# Shaping a minibinder against riboflavin synthase

The starting design is a 79-residue minibinder that rests mainly on its third and fourth helices against riboflavin synthase from Alphaproteobacteria. All structures and binding changes here are computed predictions, not laboratory observations.

Target sequence: MFSGIIEHIGRIKAVEPRDQAILLQVETGLSDMDLGESIAVNGVCLTVASYDSSGLADFFVSAETLSRTALGRLAAGARVNLERASTPSTRLSGHIVQGHVDGLAHLVGIRSVGESHHITFRLPAALRGYVVEKGSIALDGVSLTVNEVSDVLDDSFTIALMIIPHTWDHTGLSEIREGDPANVEVDVLAKYVESLLKYGVRS

Starting binder: GKRARVKRAMRARLRALPPEDQRAIARFYGVDDQEEAEDKISDTVARGYYRSGKDSPPELARLIERVAEFLVAMARLAQ

Structure prediction before any mutation:
């Protein structure tokens, strides 16, 4: 489980093909990782397959994960948001983030509003039912509050977010360019409500 | 309307929780204001219920109870 509060910015060292999968090498800056530990990389829950004393970690990214996320678009030198899985001693804020991506958002535009940044993303229409004004959403693993939500038009809708300077400076959100994809995870509560209504509340 | 009724019912259920659980849920949602957490949760539940096309008071009551149980469990694990 994750919170969407980014702990560290890592950097992609290398992306190695492995059949229909990849091995992702990340300079994490972490000195105390464990084998088998879960780390969210741009909001995608991955398992540490190996690491060294410099903080270089290898993550195996399956074909299914590549098909559902923007991880396959990463190249050497790219910065990535990192969050370690919660422990009993972890202070939590943000919202419930599973590290299971629900789709891709694409940046429409950014403008400055004082020291903050007003950002607009386009999301696939299928996610509209899980997104509410003032609700929570994770973009590339960053927990954000949705300020505005549009109606669906042409199989998509937009959201607008106001990003405070701290979040802008301490995440990879500042590096996203117009048209670039970002991993989206909708609020797990919205998914749970849907599941209960489909399968769970009948008796 | 139907959404407003669901929101009120969900909010009432959240307000019936022990104060410590209400605070834990708000903290889990990254807000200082319990009313803000209630708004986020109730809007999410109402939208889901509306999309389902259901209109069954017993099913709504069970949904609300399950959601409250889920949130308490998740918020306590996060402490």
């Amino acid at each position: 489980m994750f919170s969407g509060i980014i702990e560290h910015i890592g950097r992609i060292k290398a992306v190695e093909p492995r059949d229909q999968a990849i091995l992702l090498q990340v300079e994490t800056g972490l000195s105390d990782m464990d084998l088998g530990e879960s780390i969210a990389v741009n909001g995608v829950c991955l398992t540490v397959a190996s690491y060294d004393s410099s903080g270089l970690a290898d993550f195996f990214v399956s074909a299914e994960t590549l098909s559902r996320t923007a991880l396959g678009r990463l190249a050497a030198g790219a910065r990535v948001n990192l969050e370690r899985a919660s422990t009993p001693s972890t202070r939590l804020s943000g919202h419930i983030v599973q590290g299971h991506v629900d789709g891709l958002a694409h940046l429409v535009g950014i403008r400055s509003v004082g020291e903050s940044h007003h950002i607009t993303f386009r999301l696939p229409a299928a996610l509209r039912g899980y997104v509410v004004e003032k609700g929570s959403i994770a973009l590339d693993g960053v927990s954000l509050t949705v300020n505005e939500v549009s109606d669906v038009l042409d199989d998509s809708f937009t959201i607008a977010l106001m990003i405070i300077p701290h979040t802008w400076d301490h995440t990879g959100l500042s590096e996203i360019r117009e048209g670039d994809p970002a991993n989206v995870e909708v609020d797990v509560l919205a998914k749970y409500v849907e599941s209960l209504l489909k399968y769970g509340v009948r008796s | 309307g139907k959404r407003a009724r669901v929101k009120r019912a969900m909010r009432a259920r959240l307000r019936a929780l022990p104060p410590e659980d209400q605070r834990a849920i708000a903290r889990f949602y990254g807000v200082d204001d319990q009313e803000e957490a209630e708004d986020k949760i109730s809007d999410t539940v109402a939208r889901g219920y509306y999309r389902s096309g259901k209109d069954s008071p017993p099913e709504l009551a069970r949904l609300i109870e399950r959601v409250a149980e889920f949130l308490v469990a998740m918020a306590r694990l996060a402490q």

The binder's I41, T44, Y49, L63, V67 and F70 cover a largely hydrophobic target helix bearing L189, A190, Y192, V193, L196 and L197. Binder F28 and M74 meet the target's loop residue I96. Each mutant is built on and compared with the reference, the best design so far.

## R51K+L63K

What would you anticipate for binding from R51K+L63K?

Prediction: A large decline, so the start remains the reference. Binder R51 lies against target G129, and L63 nestles among target V193, L196, L197 and V201. The mutant cannot be placed reliably, but a charge in that hydrophobic cluster is the likelier cause.

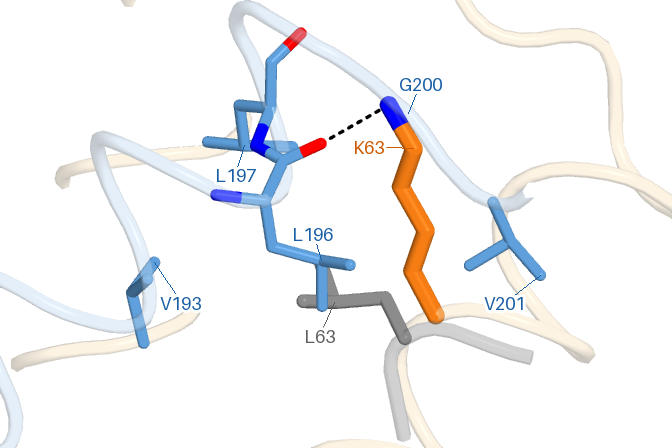
L63K near target V193, L196, L197 and V201, with the old side chain gray, the new one orange and target residues blue. Throughout, dashed lines are the polar contacts of just the one model drawn; some don't hold up in repeat predictions, and the text doesn't count them.

## D43S+A78L

Gain, loss or no change from D43S+A78L?

Prediction: Gain, and this mutant becomes the reference. On helix 3, S43 settles against target V132, which aspartate only grazed. On helix 4, L78 brushes target M1, L92 and nearby residues, where alanine just reached T90. Binder K40 also gains hydrogen bonds to target S136 and T145. Closer seating may explain the gain, though neither mutation is isolated.

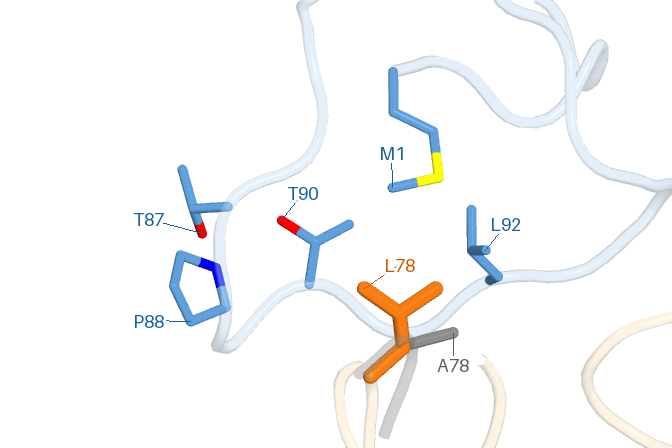
A78L near target M1, T90 and L92.

## R66Q+F70Y

What does R66Q+F70Y do to binding?

Prediction: Nothing notable, and the reference stays. On helix 4, Y70 meets target L189 and Y192 just as phenylalanine does, suggesting either ring serves. Q66 keeps target L196 and adds R202, while hydrogen bonds from binder positions 66 and 62 to the target backbone disappear without evident net cost.

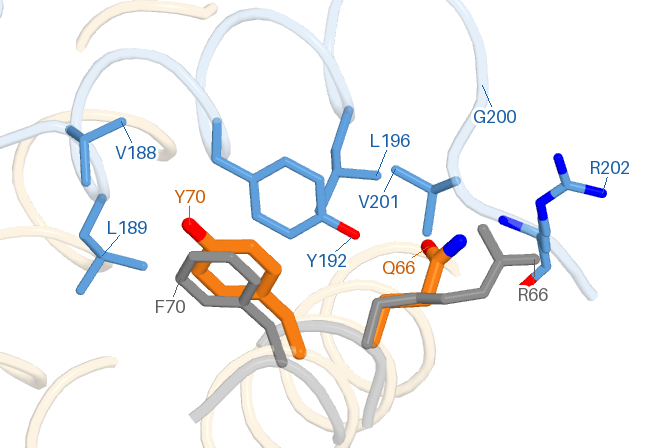
R66Q+F70Y beside target L189, Y192, L196 and R202.

## R62E+L78R

Will R62E+L78R let the binder engage the target more strongly?

Prediction: No, about as strongly, so neither is kept. On helix 4, E62 still touches target V201 but loses arginine's hydrogen bond to its backbone. R78 leans on target L92, perhaps using its aliphatic stem. Both positions seem tolerant of charge.

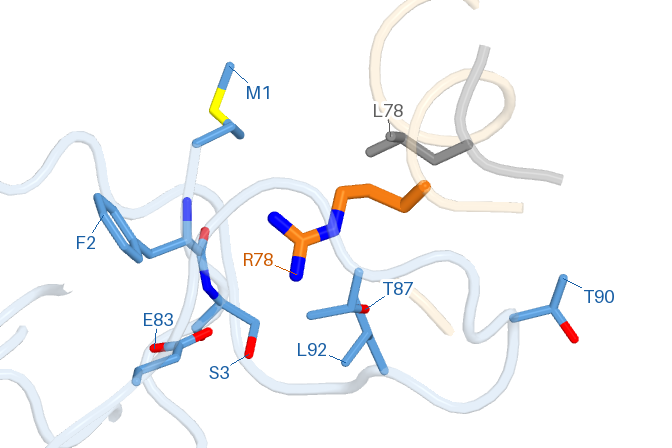
L78R near target M1, T90 and L92.

## G30L+R62W

Does G30L+R62W bind the target better or worse than the reference?

Prediction: Neither; the reference stands. In a binder loop, L30 loses glycine's backbone hydrogen bond with target G94. W62 trades its bond to target V201 for contact with L196, G200 and R202, and binder R66 loses its bond to G200. The added packing may offset these losses.

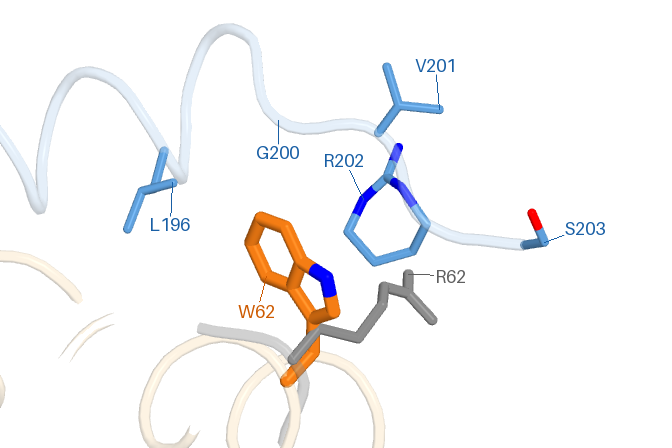
R62W beside target L196, G200 and R202.

## K40Y+E59P

If you try K40Y+E59P, what outcome would you expect?

Prediction: A large decline, and both are dropped. On helix 3, K40 hydrogen-bonds to target S136, T145 and the backbone of K134. Tyrosine exchanges that network for contact with target G135 and a bond to D187. P59 loses a faint contact with target V201, and binder G30, K54 and L63 lose contacts too. Losing lysine's network is a plausible cause, though proline may also disturb helix 4.

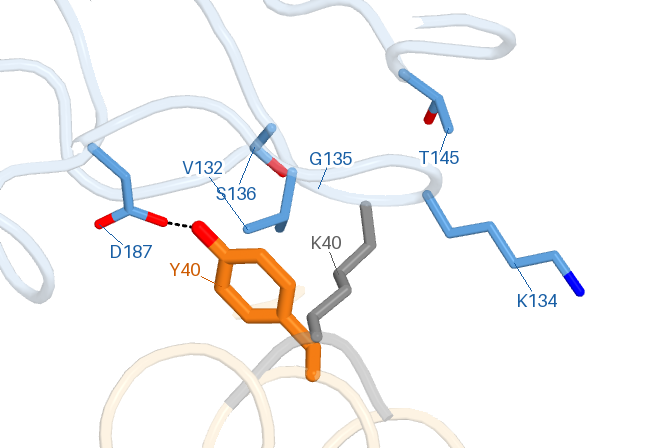
K40Y among target K134, S136, T145 and D187.

## D39E+R47E

Is D39E+R47E a gain, a loss or no change?

Prediction: A gain, and both are carried forward. On helix 3, the longer E39 reaches target K134, whereas aspartate had no lasting contact. E47 stays against target V132 while removing a positive charge beside target R128. Better charge matching probably helps, and either mutation could contribute.

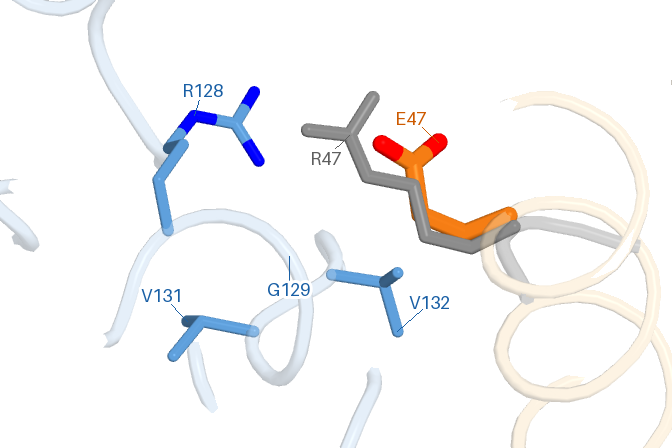
R47E beside target R128 and V132.

## R27A+L78V

How does R27A+L78V affect binding?

Prediction: Binding holds steady, and so does the reference. On helix 2, A27 removes a positive charge near target R91 and only skims L92 and S93. The shorter V78 keeps target L92 but loses M1. These effects may be small or may cancel.

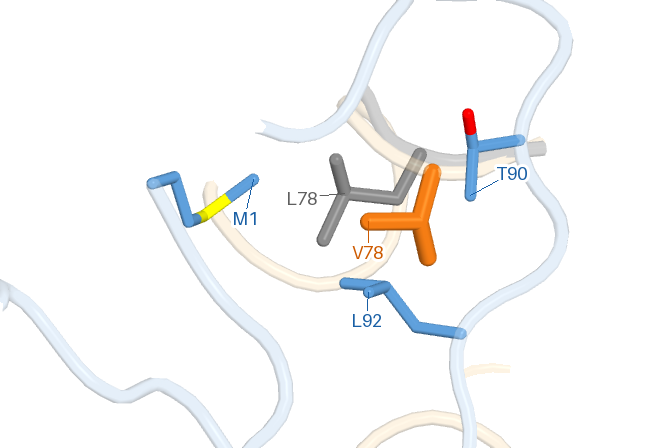
L78V near target M1, T90 and L92.

## Y29K+V67L

Will Y29K+V67L give a stronger hold on the target?

Prediction: No, about the same, so neither is adopted. On helix 2, K29 replaces tyrosine's contact with target H95 with a salt bridge to D187. On helix 4, L67 shifts from target L189 to Y192, V193 and L196, while binder L63 loses V193. Contacts appear to be redistributed with little net benefit.

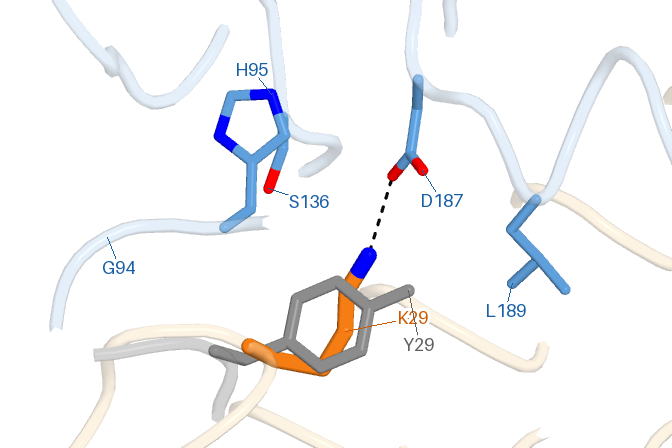
Y29K near target H95 and D187.

## F28I+L63F

Suppose you are considering F28I+L63F. Does it bind better or worse than the reference?

Prediction: About the same, and the reference is unchanged. On helix 2, I28 retains target I96 but gives up L92. F63 meets target V193, L196 and L197 as leucine does, suggesting this patch accepts a larger hydrophobic side chain.

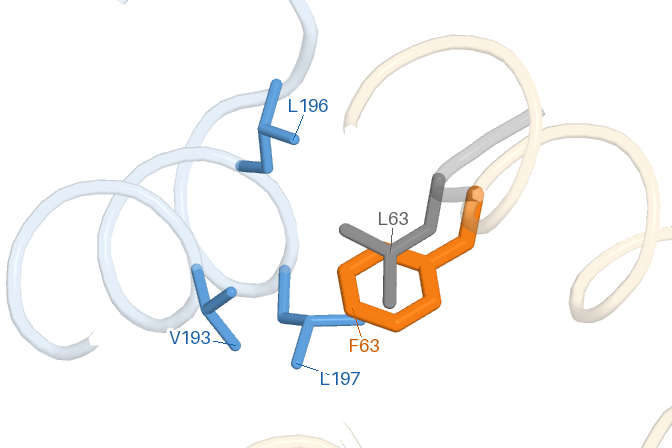
L63F against target V193, L196 and L197.

## Y49I+F70L

What outcome would you anticipate from Y49I+F70L?

Prediction: A decline, so both are discarded. On helix 3, I49 preserves contact with target L197. L70 keeps target Y192 but loses I96 and L189, and binder L63 and V67 lose contacts as well. This points to the missing ring at position 70, although Y49I may share responsibility.

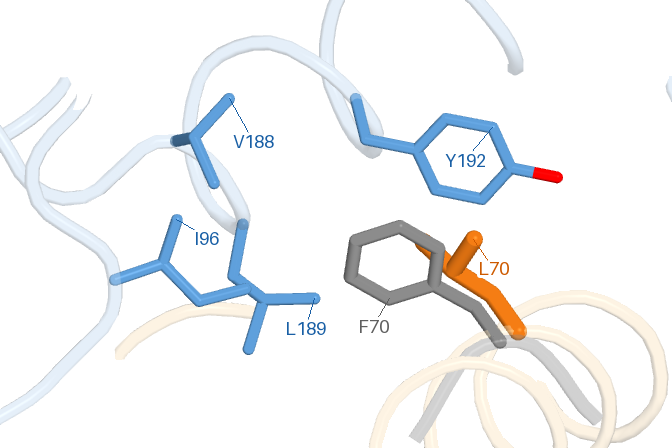
F70L near target I96, L189 and Y192.

## E39M+I41R

Gain, loss or no change from E39M+I41R?

Prediction: A large loss, and the reference stays. Binder E39 touches target K134, and I41 rests against target L189. No dependable bound arrangement emerges for the mutant, so its contacts are unknown. Forcing a long, charged arginine into a hydrophobic contact is the likelier problem.

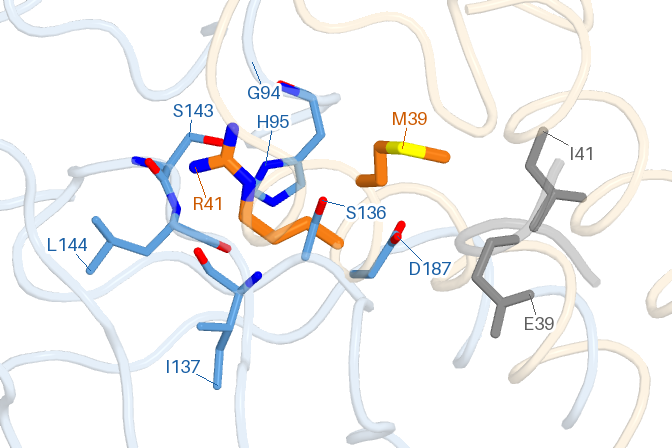
E39M+I41R laid onto the reference's pose, near target H95, S136 and D187.

## R27K+E47R

What does R27K+E47R do to binding?

Prediction: It weakens binding, and neither is kept. K27 stays positive and lies against target L92. R47 retains target V132 but again puts like charges together at R128. Repulsion there would fit both this loss and the gain from D39E+R47E, even though binder R51 now regains a salt bridge with target E194.

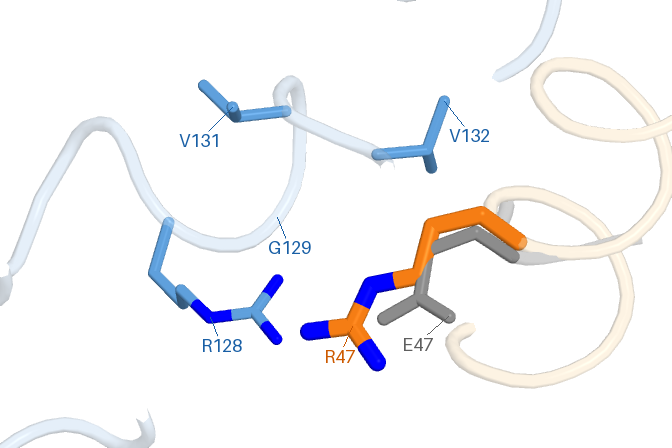
E47R beside target R128 and V132.

## F28L+E59V

Will F28L+E59V let the binder engage more strongly?

Prediction: Yes, and this mutant becomes the reference. L28 keeps target I96 while releasing L92, and V59 reaches target S203 where glutamate had no stable partner. Binder Y29 also settles against target D187, and R66 recovers its hydrogen bond to the backbone of target G200. The benefit may be spread over these adjustments.

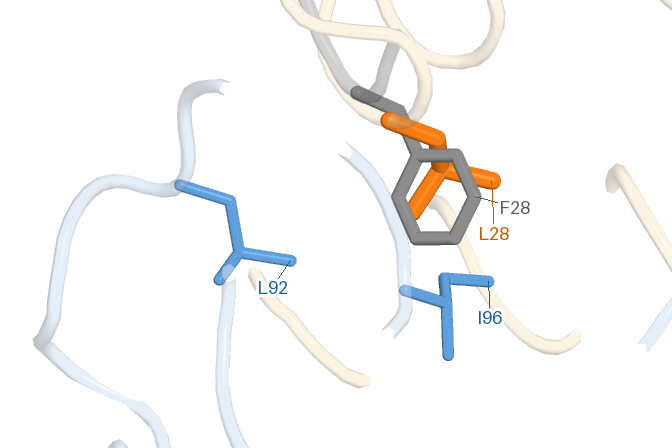
F28L near target L92 and I96.

## G48N+V67L

Does G48N+V67L bind better or worse than the reference?

Prediction: Far worse, so both are dropped. On helix 3, N48 presses against target V193, which glycine only grazed, and L67 again moves from target L189 to Y192, V193 and L196. Binder E39 gains a salt bridge to target K134, but Y29 loses target D187 and S43 loses target V132. Since V67L is tolerated alongside Y29K, crowding at position 48 is the stronger suspect.

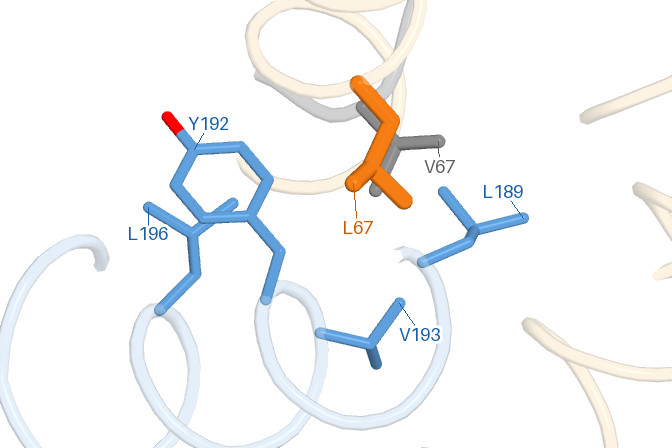
V67L among target L189, Y192, V193 and L196.

## What this target wants from a binder

The best design carries F28L+D39E+D43S+R47E+E59V+A78L. It is predicted to bind far better than the start, with a confidently modelled interface.

Final binder: GKRARVKRAMRARLRALPPEDQRAIARLYGVDDQEEAEEKISSTVAEGYYRSGKDSPPVLARLIERVAEFLVAMARLLQ

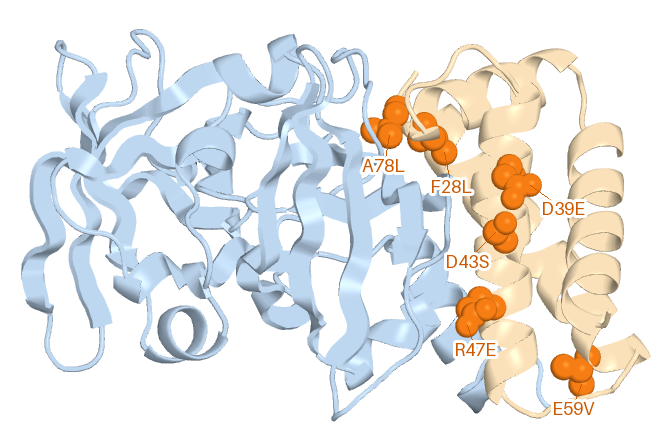
The final complex, with the target pale blue, the binder pale orange and side chains that differ from the start as orange spheres.

The predictions favor hydrophobic coverage of the target helix from L189 to L197: isoleucine at binder position 41, leucine or phenylalanine at 63, and an aromatic ring at 70. Around this core they favor binder K40 for its hydrogen bonds to the target's strands, E39 beside target K134, and E47, which forms a salt bridge with target R128 in the final design. Glycine at binder position 48 and serine at 43 appear to allow a close approach. Binder L28, V59 and L78 accompany gains, while positions 62 and 78 accept varied side chains.

The predictions disfavor positive charge at binder positions 41, 47 and 63, added bulk at 48, losing the ring at 70, and tyrosine at 40 combined with proline at 59. Because every mutant carries paired mutations, these single-position preferences remain inferences.